Minibinder variants against a Schistosomatidae glutathione transferase

The target is a glutathione transferase from Schistosomatidae.

Target sequence: MHLKRNDPKPLIDPNRLTLIGFRFCPYVDRVRLILSYYKIDYDLINISLASKPEWFLEMYPTGKVPLLLLPNEQKLPESDEIIRHIDKLYGSETLLSHCGIEEFDKAKELITGISRPSYMITCMPEINLCDVSLYRAACNKINDAIKGPYFTGPELSLADLILFPHLHRFEVVMGRITAR

Starting binder sequence: SFELLYRFRRLIARYYGLAGYSDELVEAVIDRQVARAGGRLSREEVVERNRRRSRRVLEELERDYGFDSRLLRD

Structure prediction before any mutation:
Amino acid sequence: MHLKRNDPKPLIDPNRLTLIGFRFCPYVDRVRLILSYYKIDYDLINISLASKPEWFLEMYPTGKVPLLLLPNEQKLPESDEIIRHIDKLYGSETLLSHCGIEEFDKAKELITGISRPSYMITCMPEINLCDVSLYRAACNKINDAIKGPYFTGPELSLADLILFPHLHRFEVVMGRITAR
Amino acid sequence: SFELLYRFRRLIARYYGLAGYSDELVEAVIDRQVARAGGRLSREEVVERNRRRSRRVLEELERDYGFDSRLLRD
Repeated sequence: MHLKRNDPKPLIDPNRLTLIGFRFCPYVDRVRLILSYYKIDYDLINISLASKPEWFLEMYPTGKVPLLLLPNEQKLPESDEIIRHIDKLYGSETLLSHCGIEEFDKAKELITGISRPSYMITCMPEINLCDVSLYRAACNKINDAIKGPYFTGPELSLADLILFPHLHRFEVVMGRITAR
Repeated sequence: SFELLYRFRRLIARYYGLAGYSDELVEAVIDRQVARAGGRLSREEVVERNRRRSRRVLEELERDYGFDSRLLRD
């Protein structure tokens, strides 16, 4: 269920982590993935991006998701910063240490080549074959950089959490939509 | 090749925990395509276009990279 314009502000427990998100956003999924990995208890509030609740825009005028509310409702935006923060507090930077900051930044750069072509192929009523070629090229760059089984080798890292939600979303959409 | 990406995705997917995600995502995508068409296409026309053109995209990717849509089934 996604809260929208004119929906009242839900109760937010100031002693818990609260994630404000959108169910189908790959950036929100980065945060959900690391919270699940560390088995961190949290409350989830999904909002409509097409019709954002007024209470959300009042507390965070930028209006972007994910937004992680820390205890006492301190606000932490930006999915890549959120996952670093969680990894530091709950994992002693273990997932970052498995890739290092250079490979983490490389993963962020690589995924920029996926995001726009993926959106154009999946969300537009008409597909331009140029966007398919761009998606293929971006996938080739990622595939050439993967050391396996995870992005930088044998250990799961923050780089994997950056990349996976976007790639998974594309395959789910394309695989399921053709089955209809 | 997509085989490494495929294996990578499987290893991480167990932490994802999104029952019903695939169907809800597909419906949201179709809704977006209908909205982007601005009244030029009905929902039924959008769905029919997806069946044909998405299959073409998958065939090109599968030919080159071994993309396996069977693993996205319930």

All structures and changes in binding described here are computed predictions, not measurements.

Should the binder adopt Y65E, the target is predicted to be held about as tightly as before. The starting design has no reliable pose, and the glutamate replacing this loop tyrosine finds no lasting partner on the target. The starting design remains the baseline.

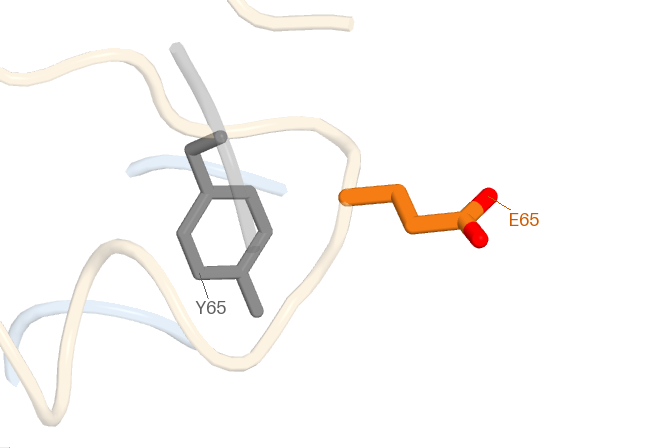
Y65E, with the old binder laid onto the new pose, the old side chain gray and the new one orange; target residues, blue in close-ups, are too distant to be drawn. These views use one predicted model apiece and draw its polar contacts as dashes; the discussion ignores those that don't recur across predictions.

For predicted binding, D23N in the binder's helix 2 is neutral. The asparagine hydrogen-bonds to target R176, but the baseline's uncertain pose leaves no contacts to compare it with. The mutation is not kept.

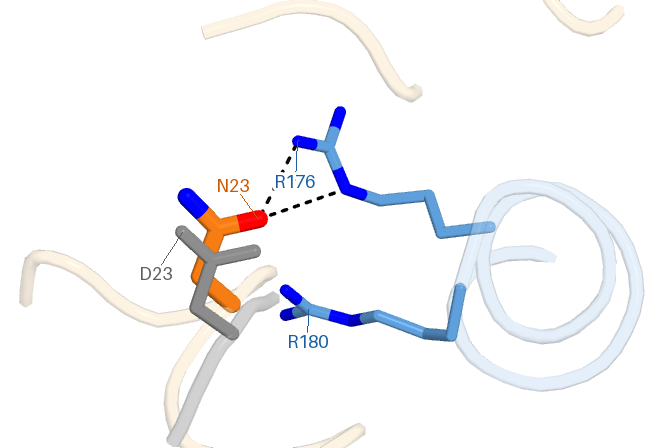
D23N with target R176 and R180.

Relative to the baseline, E27Y/Y65H makes a poorer predicted binder. The mutations put a tyrosine in helix 2 and a histidine in a loop. Neither design docks reliably, so contacts cannot explain the decline, and both mutations are dropped.

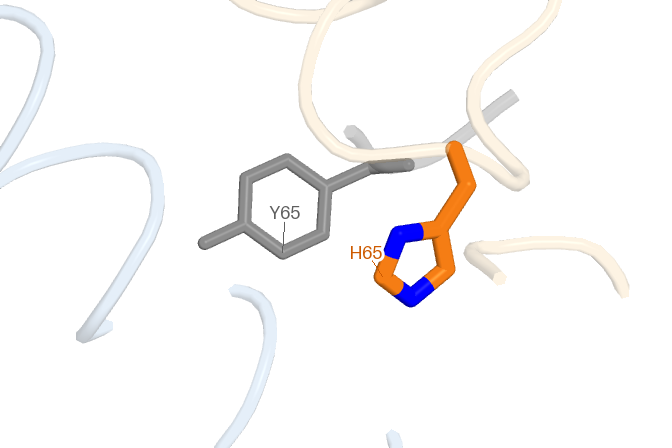
Y65H, with the old binder laid onto the new pose and no target residue near enough to draw.

If the binder takes on N50S in helix 3, its predicted engagement with the target is enhanced. A defined pose now emerges, although the serine only grazes target I177. The smaller side chain may let the helix settle against the target, but so faint a contact explains little. This variant becomes the baseline.

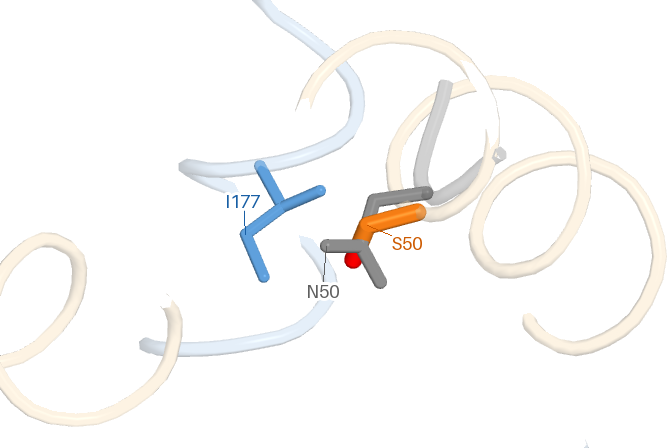
N50S with target I177.

With L5W in helix 1, predicted binding stays put. The leucine rests on target I146 and L167; tryptophan keeps these, reaches Y150 and L163, and hydrogen-bonds to D160. Binder F2 gains target I142, but binder S1, L4 and F8 lose contacts with target N143, I146 and D160, respectively. The larger ring seems to redistribute contacts without net benefit, and L5 stays.

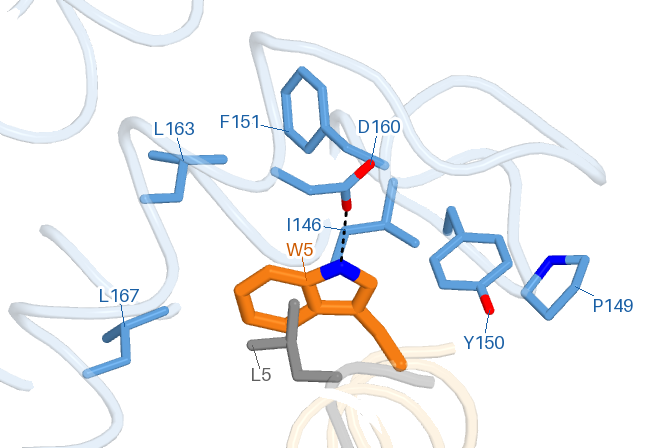
L5W with target I146, Y150, D160, L163 and L167.

In the L25Q variant, the modelled association is weaker than in the baseline. This helix 2 leucine nestles among target F24, R169, V172 and V173, and with glutamine the pose becomes uncertain again. A polar amide probably suits this largely hydrophobic patch poorly, so L25 stays.

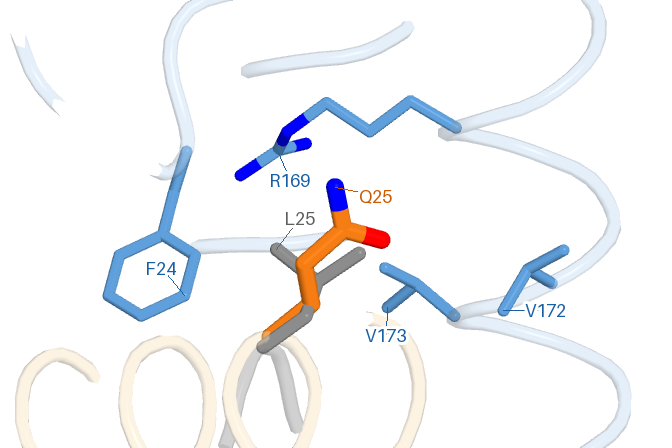
L25Q with target F24, R169, V172 and V173.

Should R55Q be adopted in helix 3, the target is expected to be held equally tightly. The arginine lies against target T178, which glutamine only brushes. Binder R9 gains target L167, while binder F8 loses target F164. The charge at position 55 appears dispensable, and the baseline is unchanged.

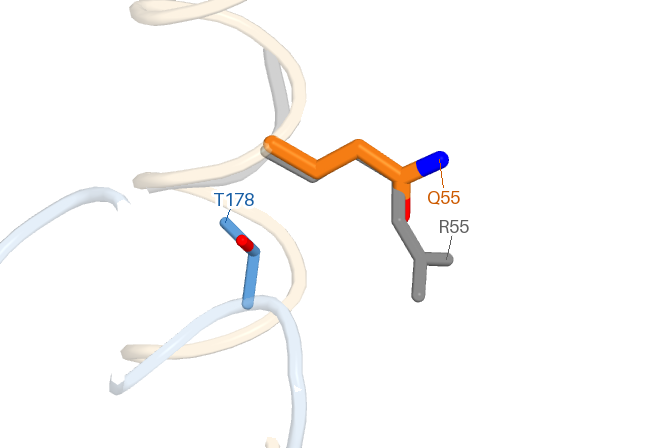
R55Q with target T178.

For binding to the target, F2L in the N-terminal loop is predicted to be beneficial. Phenylalanine contacts target C139 and N143, whereas leucine contacts N140 and N143. Binder L5 now reaches target C139 and N143, and binder F8 reaches target F151, suggesting that the smaller residue lets helix 1 seat more closely. F2L is carried forward.

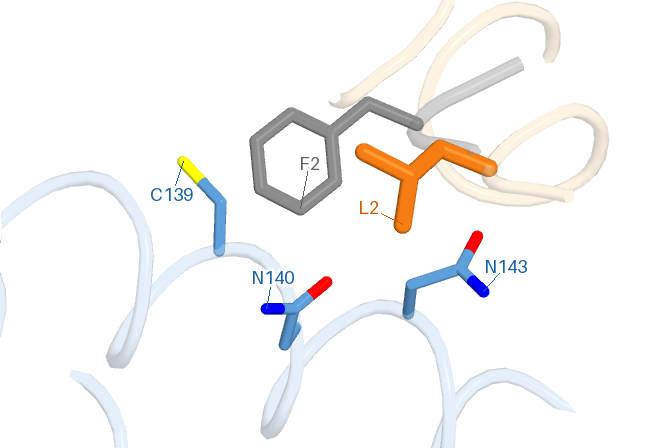
F2L with target C139, N140 and N143, the old binder laid onto the new pose.

Compared with the baseline, L18R gives a poorer binder in the model. The loop leucine has no consistent target contact, while arginine brings a positive charge close to target R23. Binder F8 and Y15 also lose their packing on target F151 and F164, respectively. Charge repulsion is a plausible cause, and the mutation is dropped.

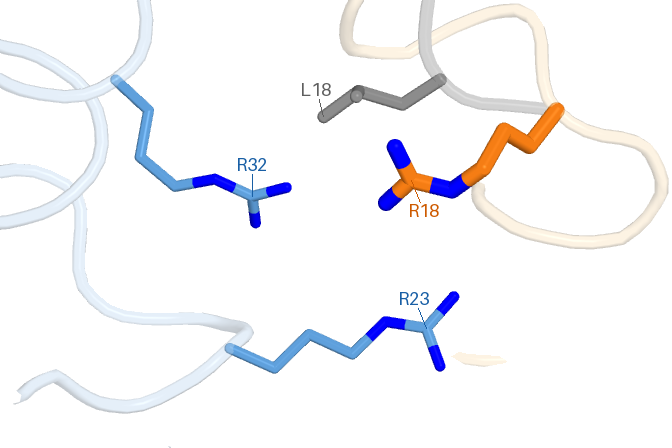
L18R with target R23 and R32.

If the binder takes on R53K in helix 3, its engagement is predicted to be preserved. Both side chains lie on target I127 and donate hydrogen bonds to the target backbone, arginine at M124 and P125, lysine at I121 and M124. Binder L2 and V57 gain packing, but binder E60 loses its salt bridge to target R136. Either long, basic residue seems to serve, and R53 stays.

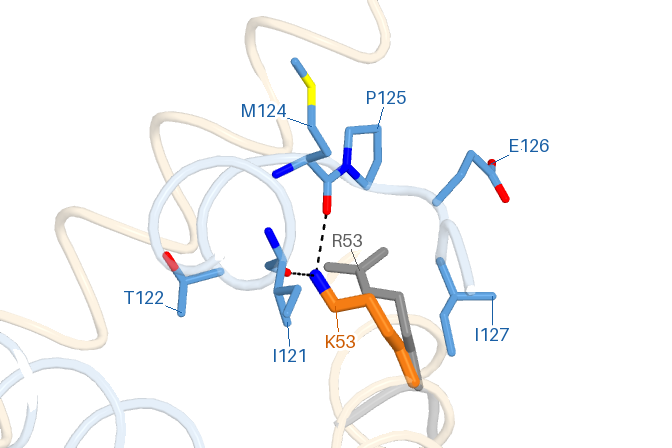
R53K with target I121, M124, P125 and I127.

With Q33F in helix 2, computed binding goes down. Both residues cover target C123, M124 and P125, but only glutamine can hydrogen-bond to the backbone of T122. Helix 1 contacts also shift, gaining target C139, Y150 and L167 partners while losing others at F151, F164 and H168. The missing hydrogen bond may account for the decline, and Q33 is retained.

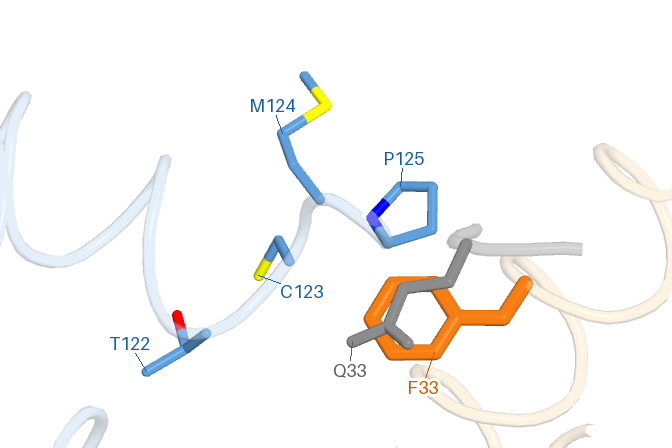
Q33F with target T122, C123, M124 and P125.

In the Y16F variant, predicted binding is stronger than in the baseline. This helix 1 tyrosine touches target L33, P165 and H168; phenylalanine keeps L33 and moves onto Y37, L156 and L161. Without its hydroxyl, the ring presumably fits these more hydrophobic surroundings better. Binder L2 and L5 gain packing, while binder F8, I12 and Y15 give up contacts with target F164 or H168. Y16F joins the baseline.

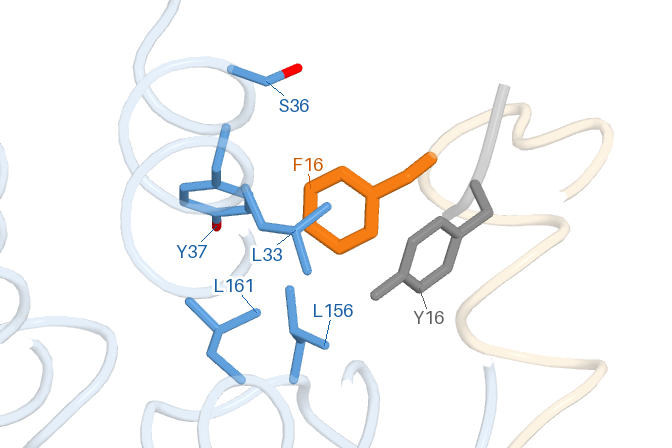
Y16F with target L33, Y37, L156 and L161, the old binder laid onto the new pose.

Should F8I/V29L be adopted, the target is predicted to be held far more weakly. In helix 1, F8 spans target I146, Y150, F151, D160, L163 and L167; isoleucine adds P149 but no longer reaches D160, L163 or L167. In helix 2, V29 touches target T122 and V173, and leucine keeps only V173. Binder R32 loses its hydrogen bond to target Y119 and approaches the like-charged target R169, and hydrogen bonds from binder L4 and R53 also go. An underfilled pocket and a displaced helix 2 are both plausible, but the mutations cannot be judged separately. Neither is kept.

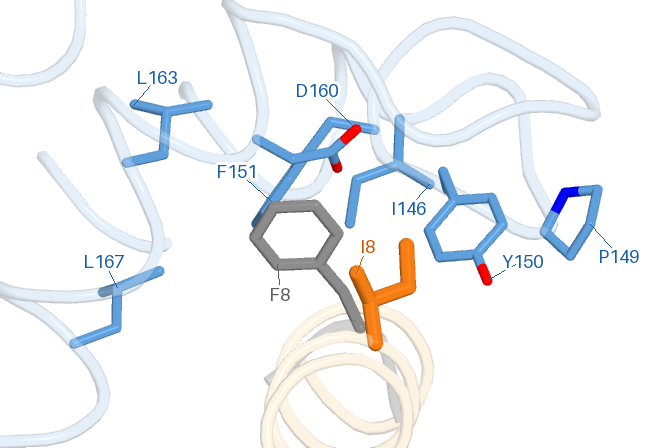
F8I with target I146, Y150, F151, D160, L163 and L167.

For predicted binding, S22D/A28Y is beneficial. The loop serine has no stable partner, whereas aspartate forms a salt bridge with target R23. In helix 2, alanine touches only target F24, and tyrosine extends to F22 as well. Elsewhere, binder R63 replaces R9 as the salt-bridge partner of target E171, binder L61 gains target Y135, and binder D64 and Y65 lose target R136. Charge pairing, aromatic packing or both could explain the gain, and the pair is carried forward.

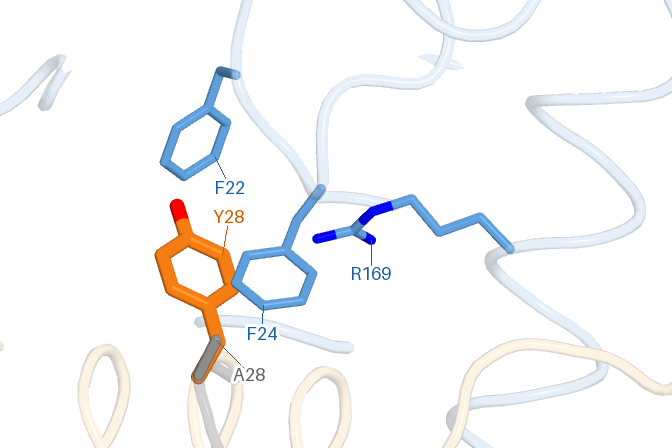
A28Y with target F22, F24 and R169.

Relative to the baseline, R36Y in helix 2 makes an equivalent predicted binder. Like arginine, tyrosine hydrogen-bonds to target Y119 and lies on M124 and P125, and it also packs against Y119. Binder Q33 gains a backbone hydrogen bond with target C123, but binder R51 loses target R180 and binder R63 loses target E171. These changes appear to cancel, and R36 stays.

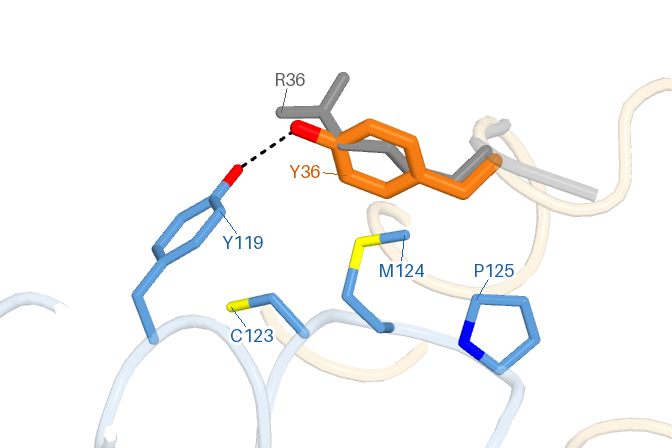
R36Y with target Y119, C123, M124 and P125.

The best design overall carries F2L/Y16F/S22D/A28Y/N50S. It is predicted to bind far better than the starting design, and its modelled interface is well defined.

Final binder sequence: SLELLYRFRRLIARYFGLAGYDDELVEYVIDRQVARAGGRLSREEVVERSRRRSRRVLEELERDYGFDSRLLRD

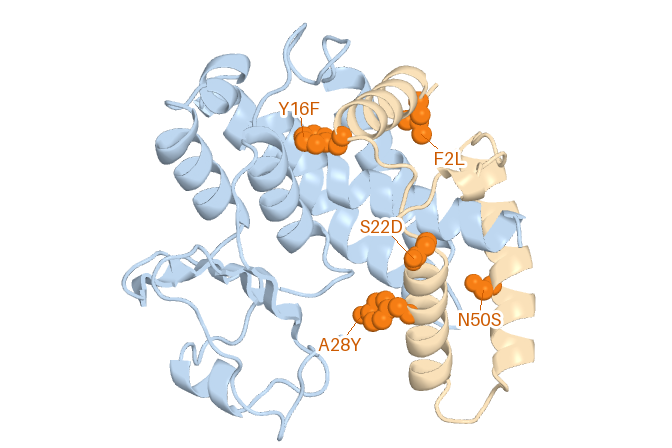
The final complex, with the target pale blue, the binder pale orange and the side chains that differ from the start as orange spheres.

The predictions favor a hydrophobic face on binder helix 1, with L5 and F8 against the target surface around I146 and L167, and F16 against target L33, Y37, L156 and L161. Leucine is preferred to phenylalanine at binder position 2, and phenylalanine to tyrosine at 16. Along helix 2, they favor a nonpolar L25 against target F24 and V173, and a hydrogen-bonding Q33 at the backbone of target T122. An acidic D22 facing target R23 and an aromatic Y28 on target F22 and F24 are supported as a pair. Helix 3 does better with a small serine than with asparagine at 50, while binder positions 36 and 53 accept either of the hydrogen-bond donors tried at each.

The predictions disfavor a positive charge at binder position 18 near target R23, a polar replacement for L25, the loss of the Q33 amide, and the F8I/V29L combination. Extra bulk at binder position 5 adds contacts but brings no predicted gain.